# A minibinder on a strand of a fungal lipid transfer protein

The target is the phosphatidylglycerol/phosphatidylinositol transfer protein of Conidiobolus coronatus: MQLLAFLPLIATALAQSCSPVFQDKVFNCGTPSDLLQVSSVNLAPETPKRGDTIVLTVNGQLSADITAGSVIYSAEYKGQVVKQVTKDLCESGKCPFKAGPNTLTKEFAIPAAIPAGDYVINIITKTADGAAISHLRGNVNLQ

The starting design is a 72-residue minibinder: MKKYTFTHNGVKINAEPYRTKDSKGKEIYVLKFSKEKDGKIVETLAFVFEDEDEFTEAVKKNLEKLDKFDFN

Here is the predicted structure of the unmutated complex.
């Protein structure tokens, strides 16, 4: 009778998989099987406004060398994906990412002309074979 | 709602107007553009409207003319 008890627990765990990694603003939605185990995140400025440039810094442990992959950036507003871009993880010759400690920094320019309000940002990184590297989520109120 | 497609130099731009609901059940209107390269979506940009008349004008102004031609 283990199947009945197992199904409810899986659903509950998936609904609560994201953990804060920077105040109440950035969350780790990854799992223990992710190739990058995120240890810390910094976001500057901490309360960004439309027109600002945000700098995101991610520290973590990479369990394998990464030679190819993709990163998907998305923004949601009012329950709709209003922006999504897929980038090559290896752009600008960044690969390989060597196993062990890694620090990753990315700048994001926030358009001034978007609606004010609450946005959900997702950053999902995968290998070329589709293996999970990381999943970060940001909850941002933009004024 | 009709999906609109046009192509330039091997890059497809898809434009999709549609109606849906926000998380509170309120009706909203979306005009979604996607860029497709080598059969894969590489970029999406969408505009959300709460006013149906503004949405209808955005669709009319920007999409119905472009549906008639493929540049490549």
């Amino acid at each position: 009778m283990q199947l009945l008890a197992f199904l409810p627990l899986i659903a509950t765990a998936l609904a609560q998989s994201c953990s804060p990694v920077f105040q109440d603003k950035v969350f780790n939605c990854g799992t223990p099987s992710d190739l990058l185990q995120v240890s810390s995140v910094n976001l500057a400025p901490e309360t960004p406004k439309r027109g600002d440039t945000i700098v995101l810094t991610v520290n973590g442990q990479l369990s394998a060398d990464i030679t190819a992959g993709s990163v998907i950036y998305s923004a949601e507003y009012k329950g709709q994906v209003v922006k999504q871009v897929t980038k090559d993880l290896c752009e600008s010759g960044k690969c390989p990412f060597k196993a062990g400690p890694n620090t990753l920094t990315k700048e994001f320019a926030i358009p001034a002309a978007i609606p004010a309000g609450d946005y959900v940002i997702n950053i999902i990184t995968k290998t070329a074979d589709g293996a999970a590297i990381s999943h970060l989520r940001g909850n941002v109120n933009l004024q | 709602m009709k999906k609109y497609t046009f192509t330039h130099n091997g890059v497809k731009i898809n434009a999709e107007p549609y109606r849906t609901k926000d998380s509170k059940g309120k009706e909203i209107y979306v005009l979604k553009f996607s860029k497709e390269k080598d059969g894969k979506i590489v970029e999406t940009l969408a505009f959300v409207f709460e006013d149906e008349d503004e949405f209808t004008e955005a669709v009319k102004k920007n999409l119905e003319k472009l549906d008639k031609f493929d540049f490549n």

The site runs from target Tyr77 through a short loop, Lys78 and Gly79, into a strand from Gln80 to Thr86. The binder lays its strand 4 alongside, with Val42, Thr44 and Ala46 making backbone hydrogen bonds to target Thr86, Gln84 and Val82, respectively. Binder Tyr18, Val30 and Val48 gather around target Gln80, while Glu43 and Glu50 form salt bridges with target Lys83 and Lys78.

All structures and outcomes here come from computation, with none measured by experiment. Each mutant changes the binder, and is built on and compared with the best design so far.

## Along the paired strand

The first mutant changes Thr44 to Leu, and predicted binding is greatly reduced. Thr44 pairs its backbone with target Gln84; with Leu, no reliable complex is predicted. Leu has the same backbone groups, so the cause may be the loss of threonine's branch at the beta carbon, which favors an extended strand.

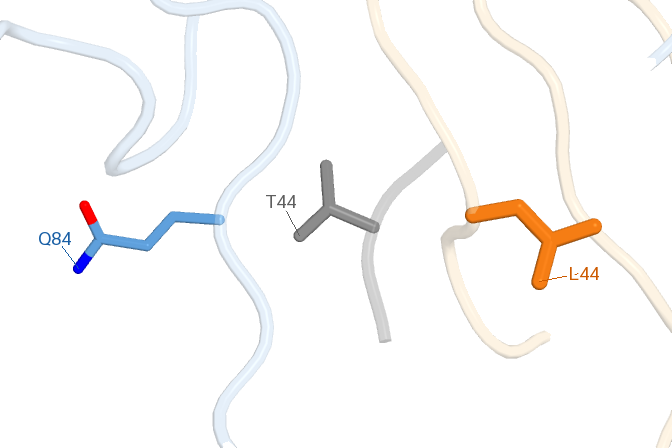
Thr44 to Leu beside target Gln84, with the old side chain gray, the new one orange and target residues blue. In every panel, a dashed line is a polar contact in that particular model; the text counts only contacts that most of the models share.

Val42 to Phe, Leu45 to Ile and Val48 to Ala together reduce predicted binding sharply. Val42 pairs with target Thr86, Leu45 grazes Val82 and Lys83, and Val48 rests against Tyr77 and Gln80. Ala would cover less of that patch, but the mutant has no dependable placement and the three effects cannot be separated.

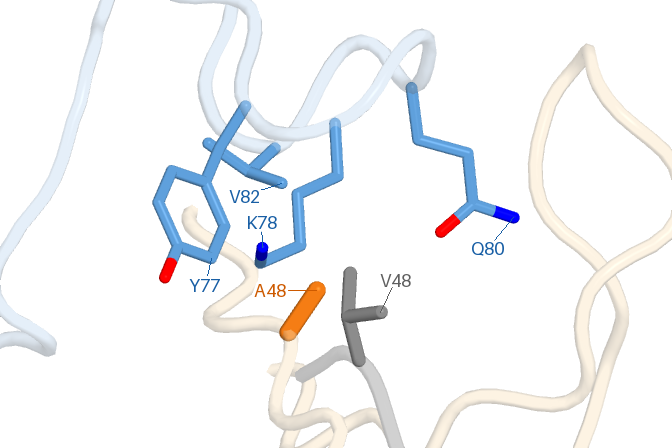
Val48 to Ala, with target Tyr77, Lys78, Gln80 and Val82.

With Ile28 to Met, Glu43 to Thr and Ala46 to Arg, predicted binding is again much reduced. Ile28 only brushes the target, but Glu43 bridges to its Lys83 and Ala46 sits against its Val82. The docking becomes uncertain, perhaps because a long, charged Arg is a poor partner for valine.

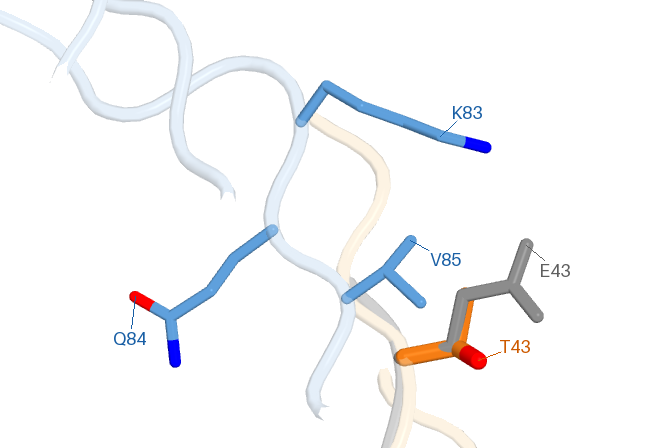
Glu43 to Thr, overlaid on the earlier design's pose, with target Lys83, Gln84 and Val85.

Changing Glu43 to Leu leaves predicted binding essentially unchanged. The salt bridge to target Lys83 goes, while the packing against Val85 stays. Either the charge pair contributes little or a hydrophobic neighbour for Val85 compensates. Glu43 is retained.

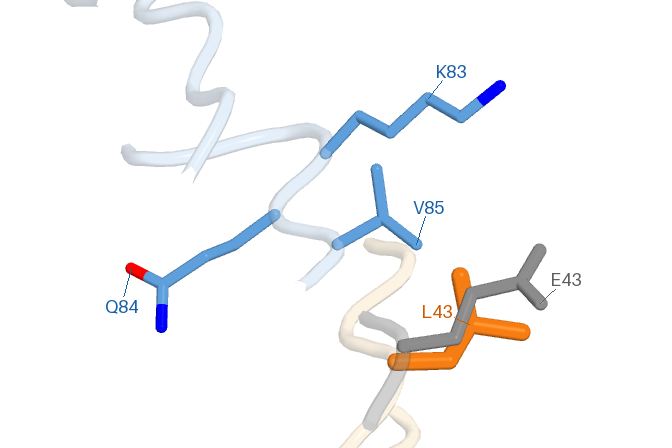
Glu43 to Leu, with target Lys83, Gln84 and Val85.

Thr44 to His brings a large reduction in predicted binding. The pairing with target Gln84 can no longer be assigned, since the binder has no convincing position. Like Leu, His is bulkier than Thr and lacks its beta branch.

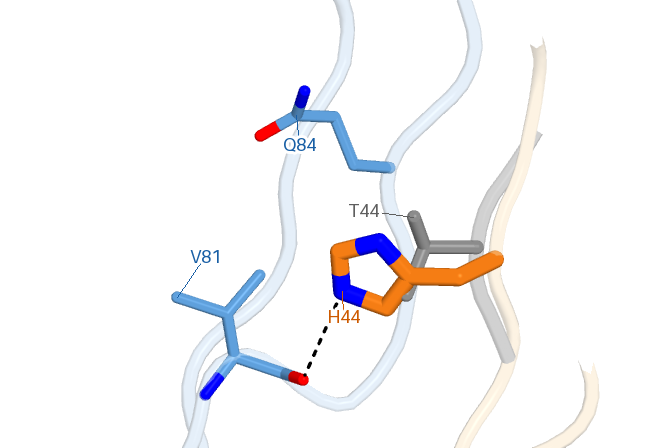
Thr44 to His, with target Val81 and Gln84.

## Strand 4 and the sheet beside it

When Tyr18 changes to Met and Thr44 to Asn, predicted binding is heavily reduced. Met lacks the hydroxyl that suits Tyr18 to hydrogen bonding with target Gln80, and Asn, though small and polar like Thr, is a poor strand former. Either could account for the unsettled complex.

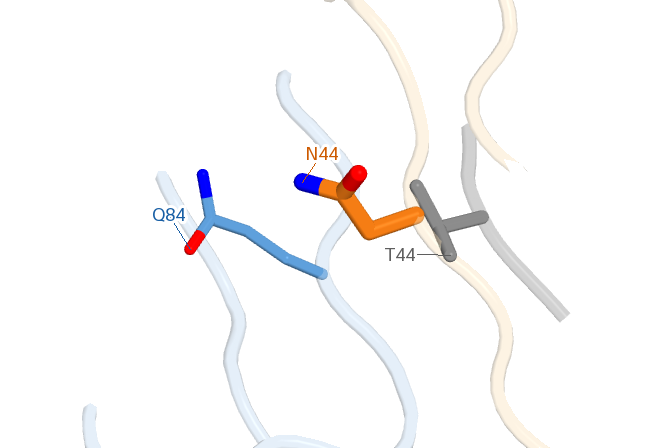
Thr44 to Asn, next to target Gln84.

Ile41 to Tyr with Val48 to Trp strongly reduces predicted binding. Ile41 has no regular target contact, whereas Val48 fits against target Tyr77 and Gln80. An indole ring may be too large there, though this is inference from a double change that yields no trustworthy model.

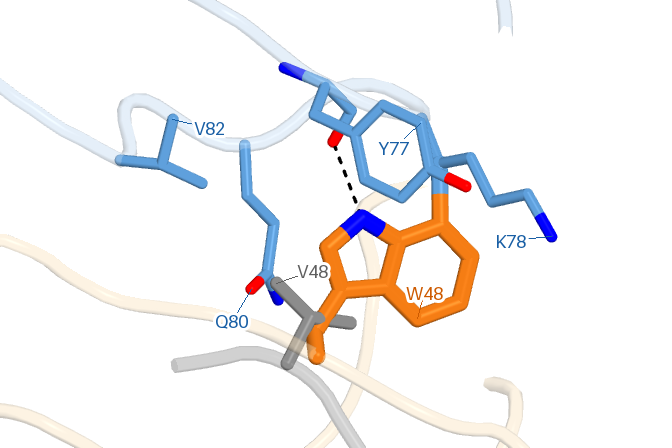
Val48 to Trp, with target Tyr77, Lys78, Gln80 and Val82.

The next mutant combines Val42 to Tyr, Ala46 to Glu and Val48 to Thr, and its predicted binding is far lower. Two of the original residues pair with the target backbone, and the changes at 46 and 48 bring polar groups to nonpolar contacts with target Val82 and Tyr77. No clear binding mode remains to show which matters most.

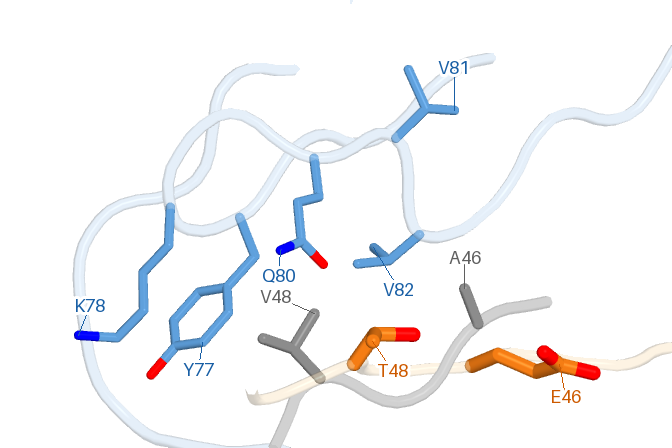
Val48 to Thr and Ala46 to Glu, with target Tyr77, Lys78, Gln80, Val81 and Val82.

Lys32 to Phe, Glu43 to Gln and Leu45 to Val also leave predicted binding much reduced. Lys32 and Leu45 only skim target Val81, Val82 and Lys83, and the Leu43 mutant managed without the salt bridge. The old contacts therefore do little to explain why this binder cannot be placed.

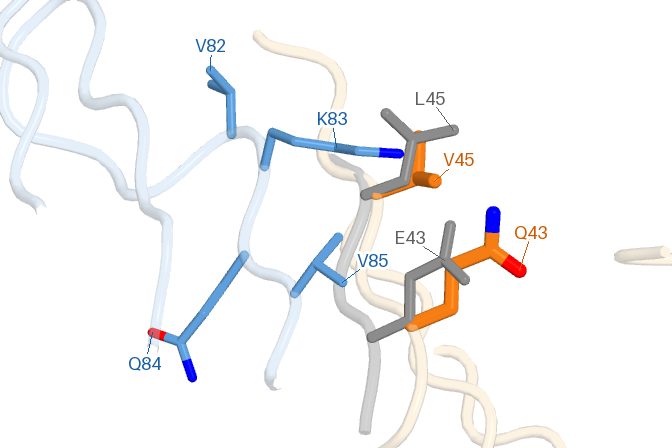
Glu43 to Gln and Leu45 to Val, superposed on the earlier design's pose, with target Val82, Lys83, Gln84 and Val85.

On strand 3, Val30 to Ile and Lys32 to Leu reduce predicted binding steeply. Val30 lies against target Gln80, and Lys32 just reaches Val81. An extra methyl might crowd Gln80, or losing the lysine might disturb the sheet; the docking is too uncertain to say. The starting sequence remains the best design so far.

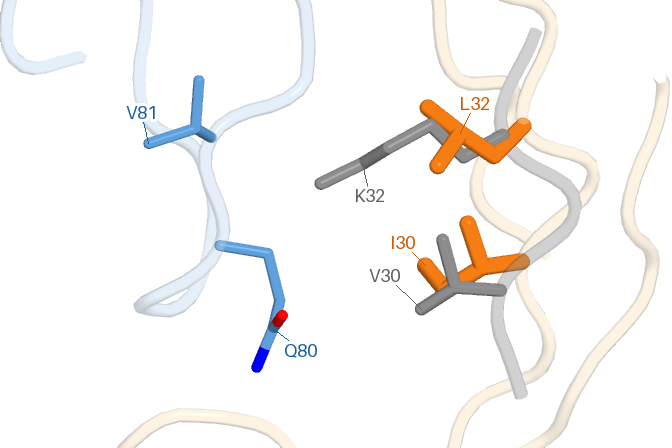
Val30 to Ile and Lys32 to Leu, with target Gln80 and Val81.

## The wider fold and the middle of the strand

Phe6 changes to Tyr in strand 1, and predicted binding is greatly improved. Neither ring makes a lasting target contact, but binder Phe71, in a loop near the C terminus, gains a backbone hydrogen bond to target Lys83. The added hydroxyl presumably acts indirectly, perhaps by settling that tail. Tyr6 is carried forward.

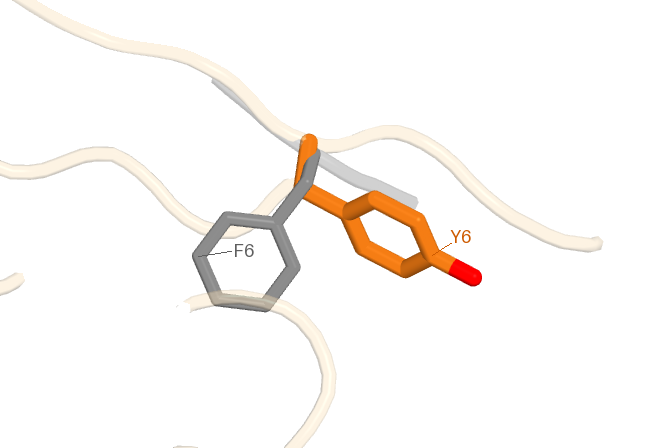
Phe6 to Tyr, with no target residue close enough to draw.

Ala46 to Glu, now on its own, reduces predicted binding severely. Ala46 both pairs with and packs against target Val82, and with Glu the complex is no longer well defined. A carboxylate probably fits badly against valine, and this change may have been enough to undo the earlier triple mutant containing it.

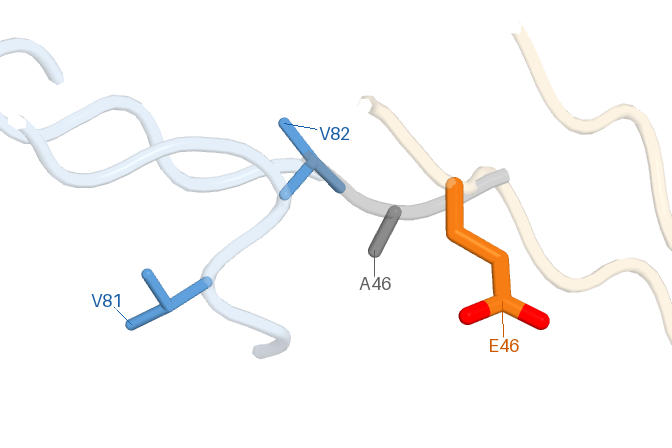
Ala46 to Glu, with target Val81 and Val82.

With Ser23 to Asn and Glu64 to Lys, predicted binding is plainly improved. Ser23, in a loop, brushes target Lys78, and the longer Asn also brushes Gly79. Position 64, on the helix, has no steady target contact either way. Such light contacts hardly explain the gain, and both changes are kept.

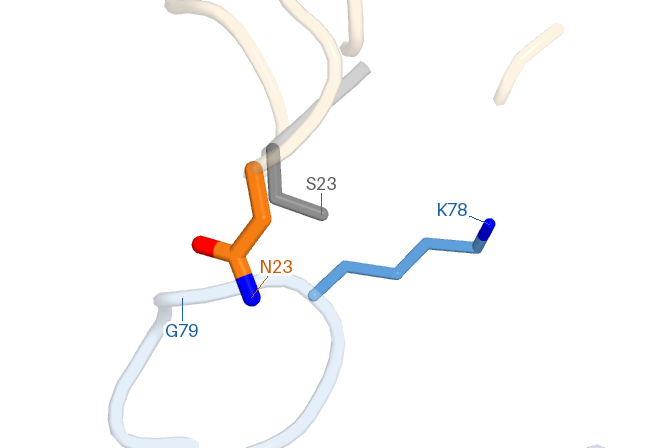
Ser23 to Asn, with target Lys78 and Gly79.

Lys3 to Thr together with Thr44 to Ile improves predicted binding. Position 3 in strand 1 stays clear of the target. Thr44 by now packs against target Gln84 as well as pairing with it; Ile preserves both contacts and adds packing on Val81. Unlike Leu, His and Asn, it keeps the beta branch, and it offers more hydrophobic surface than Thr. That is a plausible reason, though Thr3 may contribute, and both go forward.

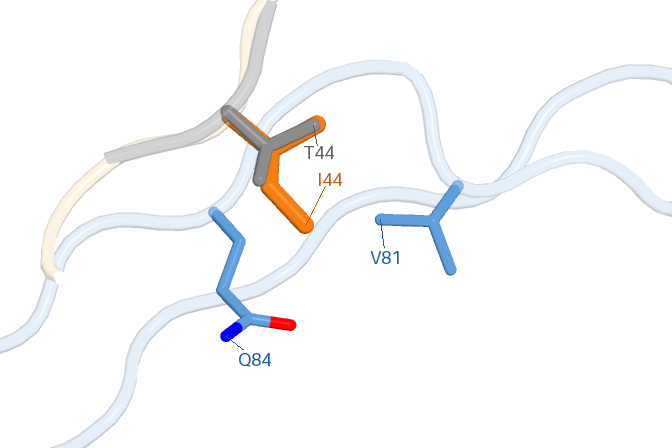
Thr44 to Ile, with target Val81 and Gln84.

For Lys2 to Glu, Pro17 to Leu and Val59 to Ser, the result is improved predicted binding. These positions, in strand 1, strand 2 and the helix, make no consistent target contact before or after, so the interface offers no explanation. Replacing a proline could regularize strand 2, next to Tyr18. All three join the best design so far.

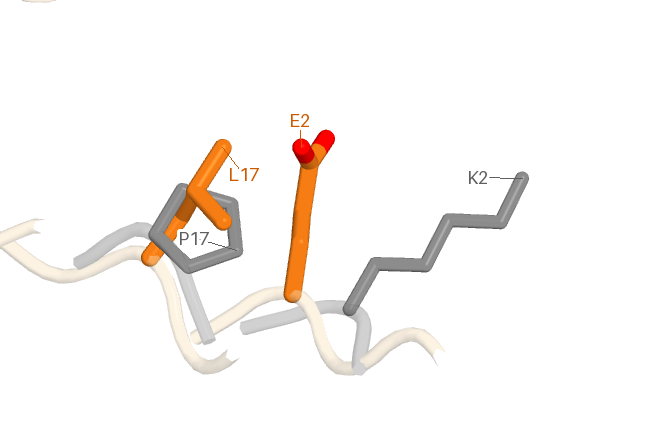
Lys2 to Glu and Pro17 to Leu, with no target residue near enough to show.

## Around Lys78 and the adjoining strand

Asp22 to Ser, Ile28 to Phe and Phe71 to Pro reduce predicted binding by a wide margin. Asp22 at this stage packs against target Lys78 and forms a salt bridge with it, and Ser does neither. Pro71 loses the backbone hydrogen bond to target Lys83. Phe28 packs on Lys78 and Gln80, which Ile only grazed, but any benefit appears outweighed.

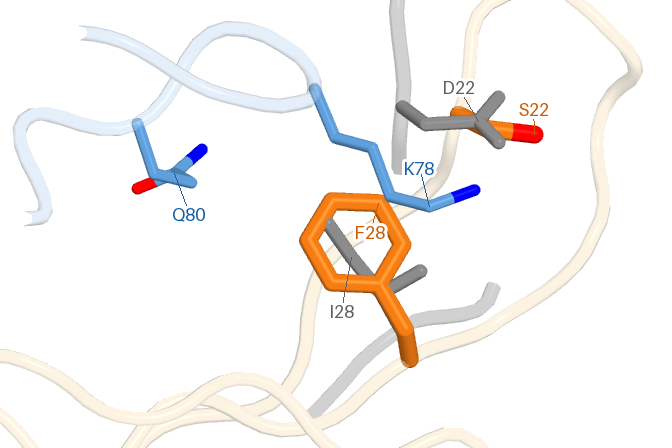
Ile28 to Phe and Asp22 to Ser, with target Lys78 and Gln80.

Changing Ile44 to Phe and Leu45 to Val greatly reduces predicted binding. Phe keeps the contacts with target Val81 and Gln84 and reaches Lys83, against which Val45 also packs. However, binder Tyr18 loses its packing on Gln80. The ring, lacking a beta branch, may shift the sheet, although Val45 could equally be responsible.

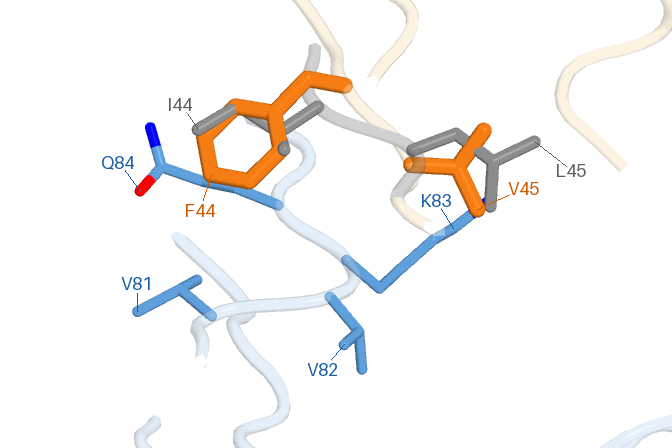
Ile44 to Phe and Leu45 to Val, with target Val81, Val82, Lys83 and Gln84.

Glu50 to Asp makes no appreciable difference to predicted binding. The shorter acid in this loop still bridges to target Lys78, although binder Asp22 loses its own bridge to that lysine. One acidic partner may suffice. Glu50 stays.

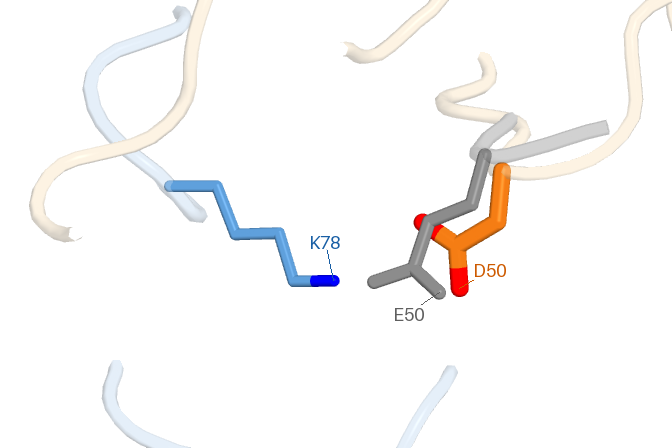
Glu50 to Asp, beside target Lys78.

With Lys21 to Arg and Glu50 to Lys, predicted binding is drastically reduced. Lys21 is only in glancing contact with target Lys78, and Arg preserves its charge. Lys50 replaces a salt bridge partner with a like charge, so repulsion is the likelier, though unproven, reason that no credible complex emerges.

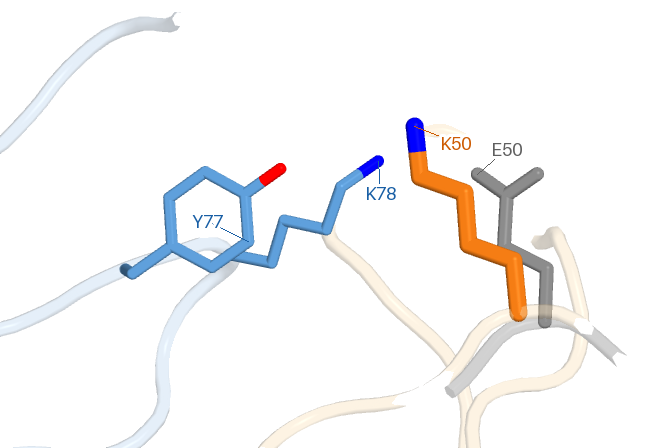
Glu50 to Lys, laid onto the earlier design's pose, with target Tyr77 and Lys78.

## The complex

The best design overall carries Lys2 to Glu, Lys3 to Thr, Phe6 to Tyr, Pro17 to Leu, Ser23 to Asn, Thr44 to Ile, Val59 to Ser and Glu64 to Lys. Its interface is modelled with confidence, and its predicted binding is greatly improved over the start.

Its sequence is: METYTYTHNGVKINAELYRTKDNKGKEIYVLKFSKEKDGKIVEILAFVFEDEDEFTEASKKNLKKLDKFDFN

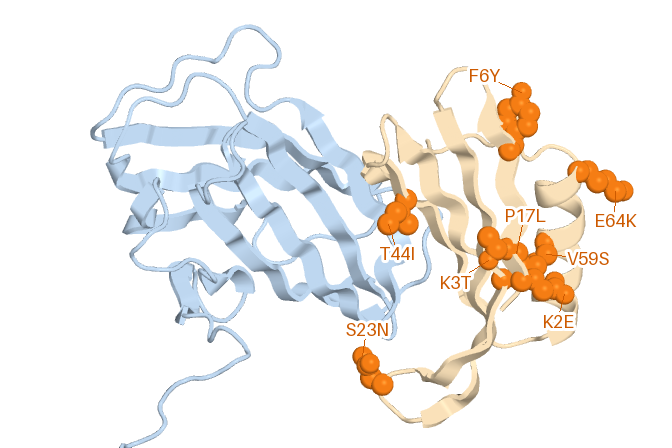
The whole final complex, with the target pale blue, the binder pale orange and side chains that differ from the start as orange spheres.

## What this target wants

The predictions favor a binder strand whose positions 42, 44 and 46 pair with the backbone of target Thr86, Gln84 and Val82. Position 44 does best with a beta-branched residue, with Ile also covering target Val81, and position 46 suits a small, nonpolar Ala. Val42 belongs with them, as do Tyr18, Val30 and Val48 around target Gln80, though these were only changed in combinations. Target Lys78 appears to want an acid, either Glu or Asp at 50, with Asp22 nearby, while the salt bridge from position 43 looks dispensable. Away from the site, the predictions favor Tyr6, which comes with a backbone bond from Phe71 to target Lys83.

They argue against Leu or His at 44 and Glu at 46. On the weaker evidence of combined changes, also avoid Asn or Phe at 44, Arg at 46, aromatics at 42, Ala, Thr or Trp at 48, Pro at 71, and a positive charge at 50 facing target Lys78.